The target was the 13 kDa ribonucleoprotein-associated protein of Eremothecium gossypii.

Target sequence: MSSTPNPKAFPLADAALTQQILDVVQQASNMRQLKKGANEATKTLNRGISEFIIMAADCEPIEILLHLPLLCEDKNVPYVFVPSRVALGRACGVSRPVIAASITTNDASAIKSQIYAVKDKIETLLI

Starting nanobody, numbered sequentially along the chain: QVQLVESGGGLVRPGGSLRLSCAASGSSVKIFALGWYRQAPGKQRELVARILGERRRNYADSVKGRFTISRDNAKNAVYLQMNSLKPEDTAVYYCNAESGDYGYEEYWGQGTQVTVSS

The two are predicted to dock like this:
Amino acid sequence: MSSTPNPKAFPLADAALTQQILDVVQQASNMRQLKKGANEATKTLNRGISEFIIMAADCEPIEILLHLPLLCEDKNVPYVFVPSRVALGRACGVSRPVIAASITTNDASAIKSQIYAVKDKIETLLI
Amino acid sequence: QVQLVESGGGLVRPGGSLRLSCAASGSSVKIFALGWYRQAPGKQRELVARILGERRRNYADSVKGRFTISRDNAKNAVYLQMNSLKPEDTAVYYCNAESGDYGYEEYWGQGTQVTVSS
Repeated sequence: MSSTPNPKAFPLADAALTQQILDVVQQASNMRQLKKGANEATKTLNRGISEFIIMAADCEPIEILLHLPLLCEDKNVPYVFVPSRVALGRACGVSRPVIAASITTNDASAIKSQIYAVKDKIETLLI
Repeated sequence: QVQLVESGGGLVRPGGSLRLSCAASGSSVKIFALGWYRQAPGKQRELVARILGERRRNYADSVKGRFTISRDNAKNAVYLQMNSLKPEDTAVYYCNAESGDYGYEEYWGQGTQVTVSS
């Protein structure tokens, strides 16, 4: 059990925003607009198809994720940490923990407005 | 590799001010984040302030409103302005740099002592 999140797991979503993020992640998974895993998230950033990146603050060791915030800054992609990799895994539709996920771009998506609402909230945390 | 050299530490009375400086030299890797951590004897190293990119600043609660982090990208330097110093701020202060050019890499300075005492 981790007692305190690593300070580099910044920004960390509060409980209300975490639930909103996880809801959008679940919907994106159902719409096939989700890539799971740190390597897949990296690929979406390099290809320019990521709307935002979600990471788990309880990842051990956290260093396996820390290139993602830096890459997101380089690519101007919003990013956020949620507290639990188990909860992120459930939202992704798998029975295993997920330490990182990417919501991918689709201009015709039925959930586009929900994705953008979450992006706006994340961007206020990055100011 | 990247080398970090801190300066500006010293002895100061409570209520006083110090400005820490850290210059990065060596490799031409892009430095995305710069920060200051501190470690008092017998305690774990803790974040004081971190600047990611040019504007995203994260401060420990204990220093908000008293400490200000800034960076000068032309000099590859980071600064920590410490005002209203308290005895609890006594620690070795370490400069930290983060790079992502070849995967995540982290660099640490050797530290500079700050002592706040009558």

Nothing was tested at the bench, so every structure and every effect on binding here is a computed prediction.

The first mutant carried R50E in the binder's CDR2, where Arg50 had rested against Lys8 in the target's N-terminal loop. It was predicted to bind far less tightly than the starting design, which remained the template. No reliable binding pose emerged. Although an acid might seem a natural partner for lysine, the site may have depended on the length and shape of arginine.

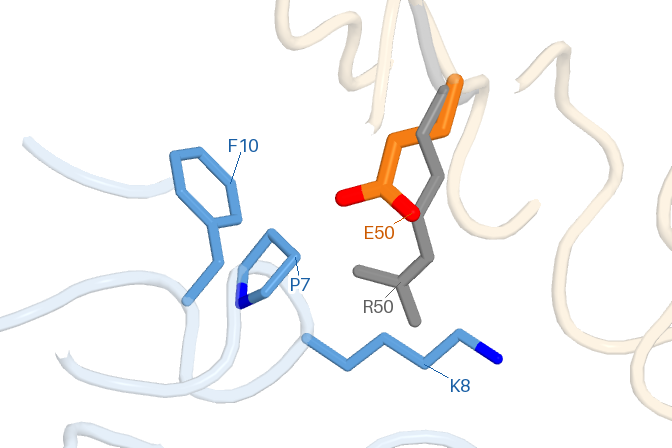
R50E overlaid on the template's pose near target Pro7, Lys8 and Phe10, with the old side chain gray, the new one orange and target residues blue. Only one of the repeated predictions is pictured each time, with dashes for its possible hydrogen bonds; a bond that most other predictions lack is treated as absent in the text.

Y104V changed a CDR3 tyrosine that hydrogen-bonded to target Lys8 and lay against the helical residues Leu66 and Leu70. With this swap, the binder was expected to bind far worse, and it could not be placed on the target with confidence. The small, branched valine probably could not cover the surface that the ring had covered.

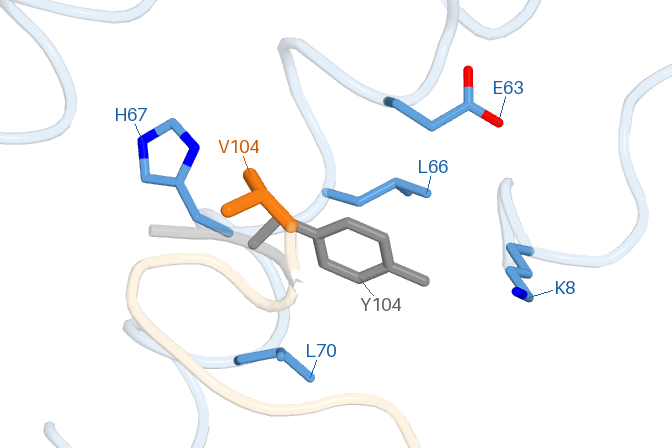
Y104V overlaid on the template's pose near target Lys8, Leu66 and Leu70.

Y104L put a longer aliphatic side chain in place of the same tyrosine. It appeared highly detrimental to predicted binding, again leaving no dependable pose, and was dropped. Hydrophobicity alone was evidently insufficient, which suggested a need for a broad, flat ring.

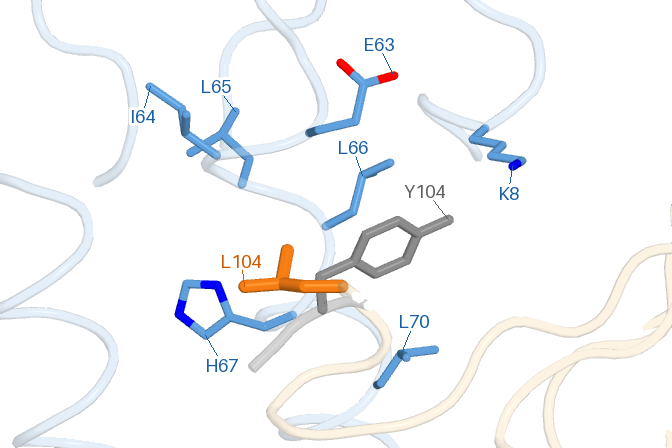
Y104L overlaid on the template's pose near target Lys8, Leu66, His67 and Leu70.

F32M altered CDR1, where Phe32 sat against target Leu70 and Asp74. Compared with the template, predicted binding was stronger, and this mutant became the new template. Met32 kept the contact with Leu70 and gave up the one with Asp74. A flexible chain may have fitted the leucine without pressing a bulky ring against a charged carboxylate.

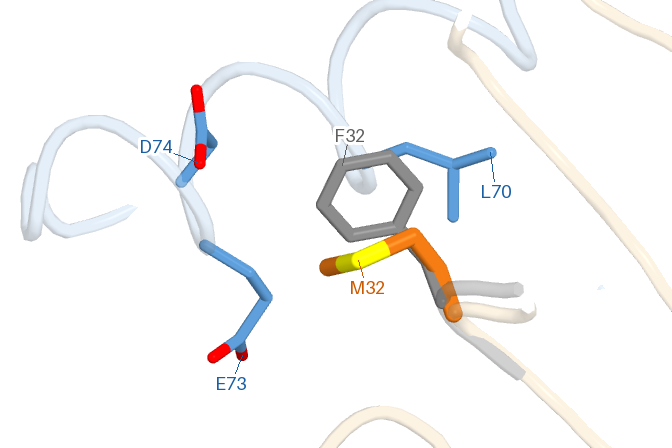
F32M beside target Leu70, Glu73 and Asp74.

The next mutant combined R50Y with S99F in CDR3. Arg50 had leaned on target Lys8, while Ser99 only grazed Leu70. The pair was predicted to bind far less tightly than the template and was set aside. Without a trustworthy pose, the effect could not be divided between the two new rings.

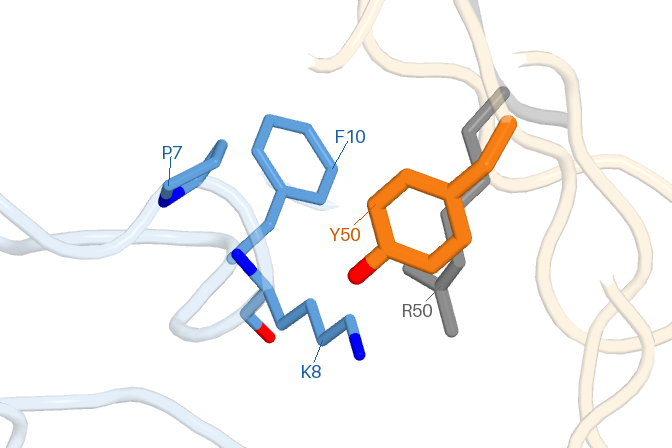
R50Y near target Pro7, Lys8 and Phe10.

N58Q lengthened a CDR2 residue that hydrogen-bonded to the backbone of target Pro7 and touched Phe10. Given this swap, the binder was expected to bind better, so it joined Met32 in the template. Gln58 preserved both interactions, while binder Leu52 lost its contact with target Leu70. The contacts did not explain the gain, though the extra methylene may have let the amide reach the loop more comfortably.

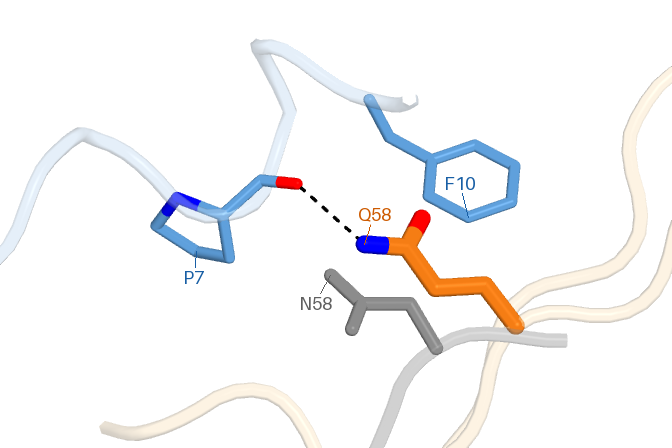
N58Q beside target Pro7 and Phe10.

L52R replaced a CDR2 leucine that lay against target Glu73. It appeared inconsequential for predicted binding and was not kept. Yet Arg52 hydrogen-bonded to the backbone of target Lys8 and Phe10 and to Tyr79, and lay along Pro69, Leu70, Glu73 and Tyr79. The cost of immobilizing and partly burying a charged side chain may have cancelled what these contacts offered.

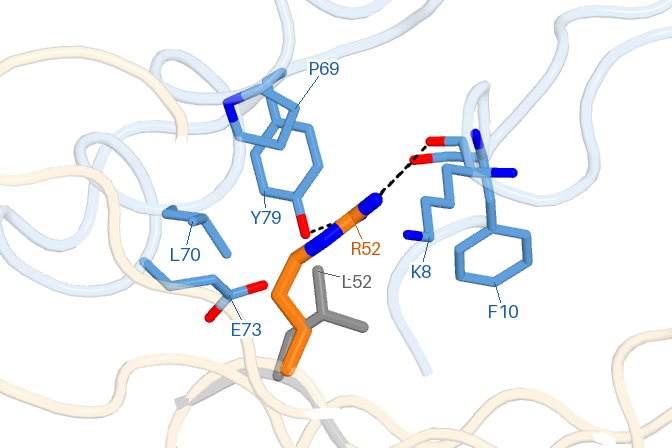
L52R among target Lys8, Phe10, Pro69, Leu70, Glu73 and Tyr79.

R50T put a short polar residue where the binder's arginine met target Lys8. Against the template, predicted binding was far weaker. Thr50 made no lasting contact with the target, although binder Leu52 regained Leu70. Threonine was probably too short to fill the space beside the lysine.

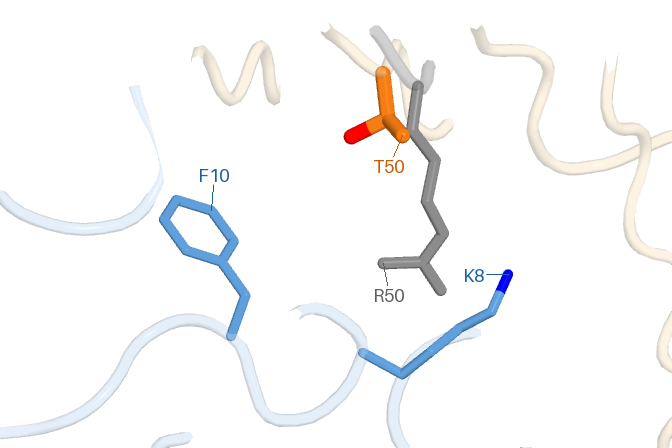
R50T near target Lys8 and Phe10.

R50Y was then tried alone, replacing the same partner of Lys8 with a ring. This mutant was predicted to bind far less tightly than the template, so Arg50 stayed. Tyr50 merely brushed target Leu70, and its neighbors rearranged. Binder Leu52 picked up Pro69 and Leu70, and Arg56 gained Phe10 but lost its close packing with Glu73, while Glu98 lost its packing with Lys8. Since acidic, small and aromatic replacements had all fared badly, arginine's combination of reach, flexibility and charge seemed to matter.

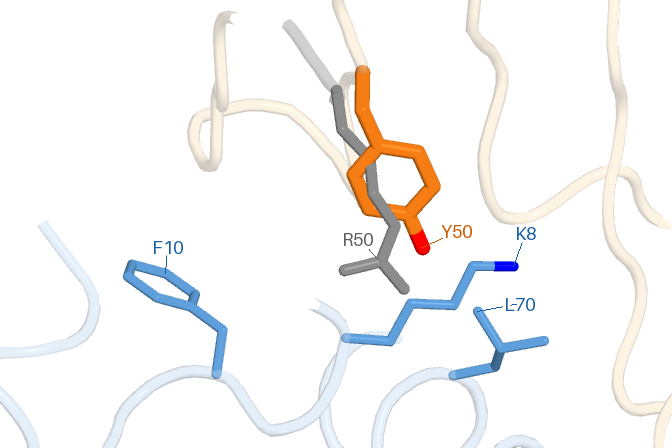
R50Y near target Lys8, Phe10 and Leu70.

L52F and Q58L came together in CDR2, where Leu52 touched target Glu73 and Gln58 met the Pro7 backbone and Phe10. With both swaps, the binder was expected to bind worse, and neither was retained. Phe52 contacted Leu70 and Glu73, binder Met32 reached Leu71 and Asp74, and Glu98 reached Leu70. Leu58 still touched Phe10 but could not hydrogen-bond to Pro7. That lost bond may have outweighed the added packing, though neither swap was tested separately.

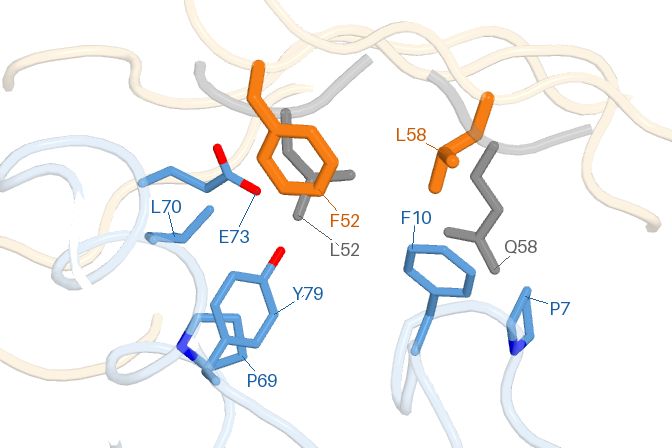
L52F and Q58L near target Pro7, Phe10, Leu70 and Glu73.

Another mutant paired R55F in CDR2 with Y104F in CDR3. Arg55 had only skimmed target Asn76, whereas Tyr104 hydrogen-bonded to Lys8 and lay against Glu63, Leu66 and Leu70. The pair appeared beneficial to predicted binding, and both swaps entered the template. Phe55 formed no persistent target contact. Phe104 gave up the hydrogen bond but kept the helix contacts and added His67. Binder Asn96 now hydrogen-bonded to Lys8, Glu98 touched Leu70 and Arg56 touched Phe10. The ring may have settled better on the helix while another polar group served the lysine.

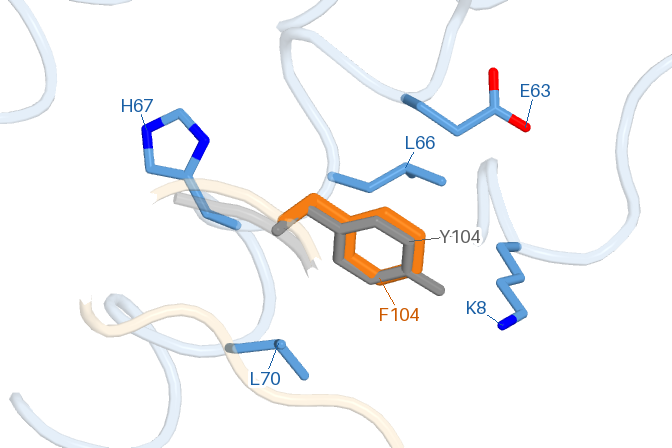
Y104F beside target Lys8, Glu63, Leu66, His67 and Leu70.

F55R restored arginine at a binder position where phenylalanine had stayed clear of the target. Relative to the template, predicted binding was about equivalent, and Phe55 remained. Arg55 also failed to engage the target, while Phe104 gained a contact with Lys8. Because this mutant retained Phe104, it pointed to Y104F as the source of the preceding gain: the ring apparently mattered, and its hydroxyl was dispensable.

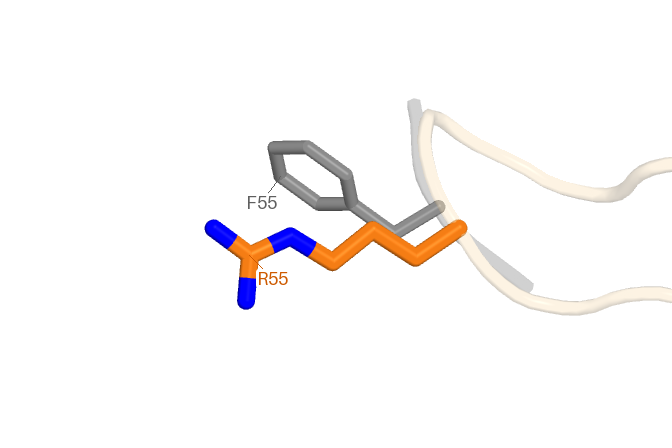
F55R, with no target residue close enough to be drawn.

S28T in CDR1 was combined with L52R. Ser28 had no regular target partner, and Leu52 now only lightly touched Pro69, Leu70, Glu73 and Tyr79. This mutant was predicted to bind less tightly than the template and was discarded. Thr28 stayed off the target, while Arg52 again hydrogen-bonded to Tyr79 and the backbone of Lys8 and Phe10. Binder Tyr37 gained a hydrogen bond to Lys8, and Arg50 one to the Pro7 backbone. However, Asn96 lost its bond to Lys8, Glu98 its packing there, and Arg56 its contact with Phe10. The reshuffling around the target loop may have cost more than it returned.

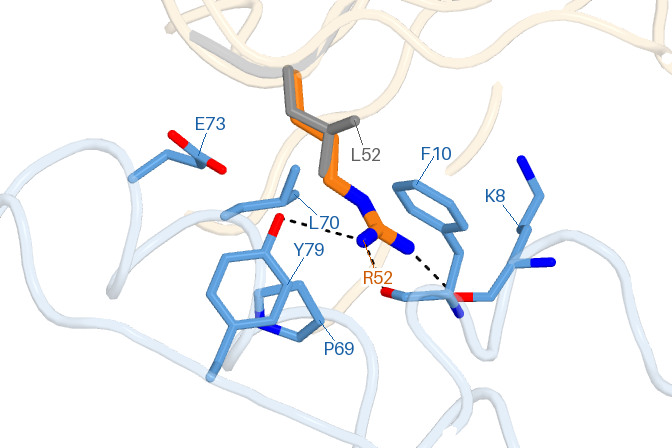
L52R among target Lys8, Phe10, Pro69, Glu73 and Tyr79.

G100L added a side chain to a CDR3 glycine that sat just within reach of target His67 and Leu70. Given this swap, the binder was expected to bind worse, so glycine stayed. Leu100 nestled against His67, Leu70 and Leu71, and binder Met32 gained Asp74, but Phe104 lost Glu63. The added bulk may have nudged that ring aside, or the loop may have needed glycine's backbone freedom.

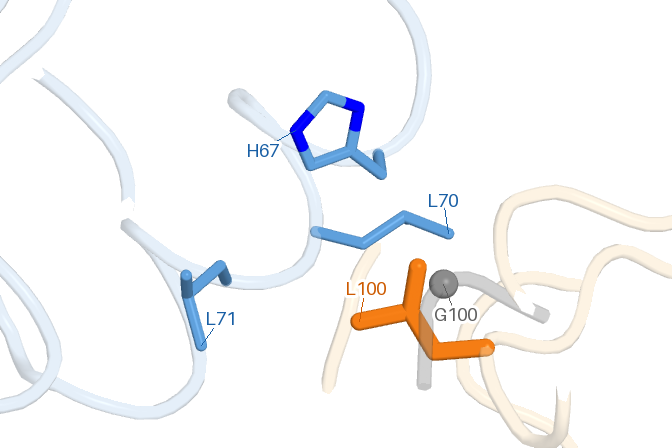
G100L beside target His67, Leu70 and Leu71.

S28T was next made alone, adding a methyl group to a CDR1 serine that lay off the interface. It appeared to make little difference to predicted binding and was not adopted. Thr28 found no target partner, as suited a neutral result, although binder Arg56 lost its contact with Phe10. The earlier decline with L52R was therefore unlikely to have come from threonine alone.

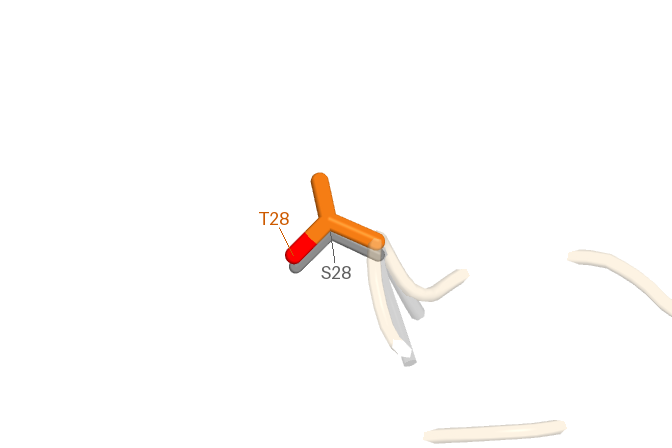
S28T, with no target residue near enough to be shown.

K30R was paired with L52R. In CDR1, Lys30 formed a salt bridge with target Asp74, while Leu52 made only glancing contacts around Glu73. Set against the template, predicted binding was about equivalent, and neither swap was kept. Arg30 preserved the salt bridge, suggesting that either basic residue could serve. Arg52 made its usual hydrogen bonds, but Arg56 again lost Phe10, Asn96 its bond to Lys8 and Glu98 its packing there. Arg52 seemed to trade existing interactions for its own without a net benefit.

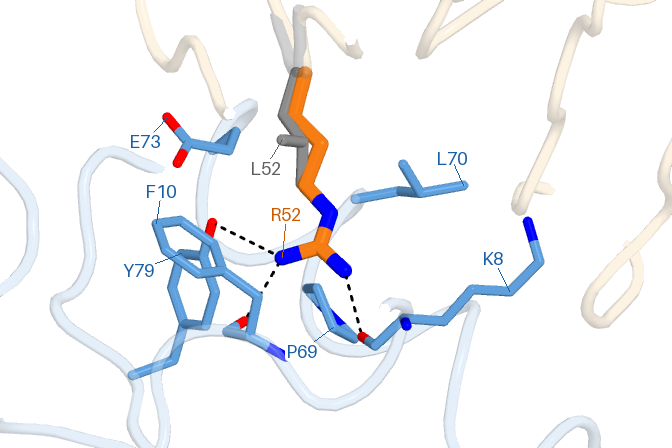
L52R near target Lys8, Phe10, Pro69, Glu73 and Tyr79.

L52I and R56I placed two isoleucines in CDR2. Leu52 had been loosely engaged, whereas Arg56 formed a salt bridge with target Glu73, hydrogen-bonded to the Leu126 backbone and lay against Phe10, Glu73 and Leu126. This mutant was predicted to bind far less tightly than the template. Ile52 touched Phe10 and Glu73, and Ile56 kept only the packing with Leu126. Binder Met32 gained Asp74, Tyr37 and Phe104 gained interactions with Lys8, and Glu98 lost Leu70. Removing the polar anchors of Arg56 was the likeliest cause, although the swaps were not separated.

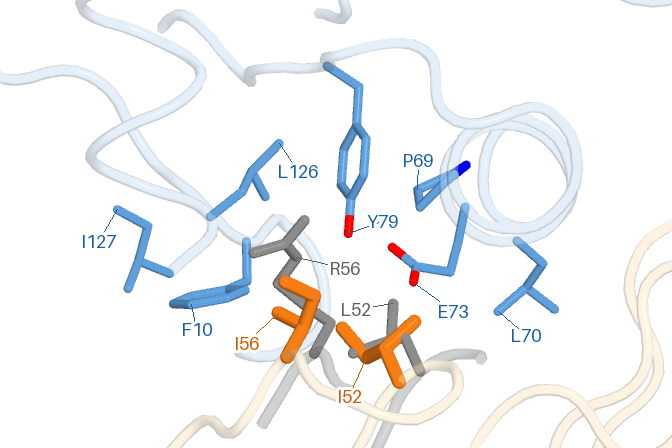
R56I and L52I near target Phe10, Glu73, Tyr79 and Leu126.

The best design overall carried F32M, N58Q, R55F and Y104F. It was predicted to bind far better than the starting nanobody, with a confidently modelled interface.

Final sequence: QVQLVESGGGLVRPGGSLRLSCAASGSSVKIMALGWYRQAPGKQRELVARILGEFRRQYADSVKGRFTISRDNAKNAVYLQMNSLKPEDTAVYYCNAESGDYGFEEYWGQGTQVTVSS

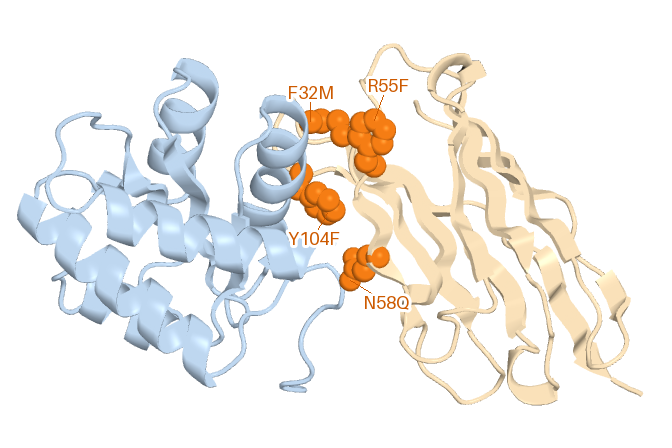
The whole final complex, with the target pale blue, the binder pale orange and the side chains that differ from the start as orange spheres.

The predictions favored a binder that held both the target's N-terminal loop and the helical surface from Glu63 to Asp74. At the loop, target Lys8 was surrounded by binder Arg50 and Tyr37, a hydrogen bond from Asn96, and salt bridges from Glu98 and Glu106. Framework Leu47 covered Pro7, and glutamine at binder position 58 did better than asparagine at the Pro7 backbone and Phe10.

On the helical surface, the predictions favored an aromatic ring at binder position 104, preferably phenylalanine, over target Leu66, His67 and Leu70, and methionine at position 32 against Leu70. The acidic edge was met by basic side chains: lysine or arginine at binder position 30 for Asp74, and Arg56 for Glu73 and the Leu126 backbone. Binder positions 28 and 55 were indifferent to the single swaps tried.

The predictions argued against replacing Arg50, making position 104 aliphatic or putting leucine in place of Gly100. Less certainly, since those swaps came in pairs, they disfavored hydrophobic residues at positions 56 and 58. Extra contacts at positions 52 and 100 never improved predicted binding, and the designs that fared best made modest changes to side chains already on the target.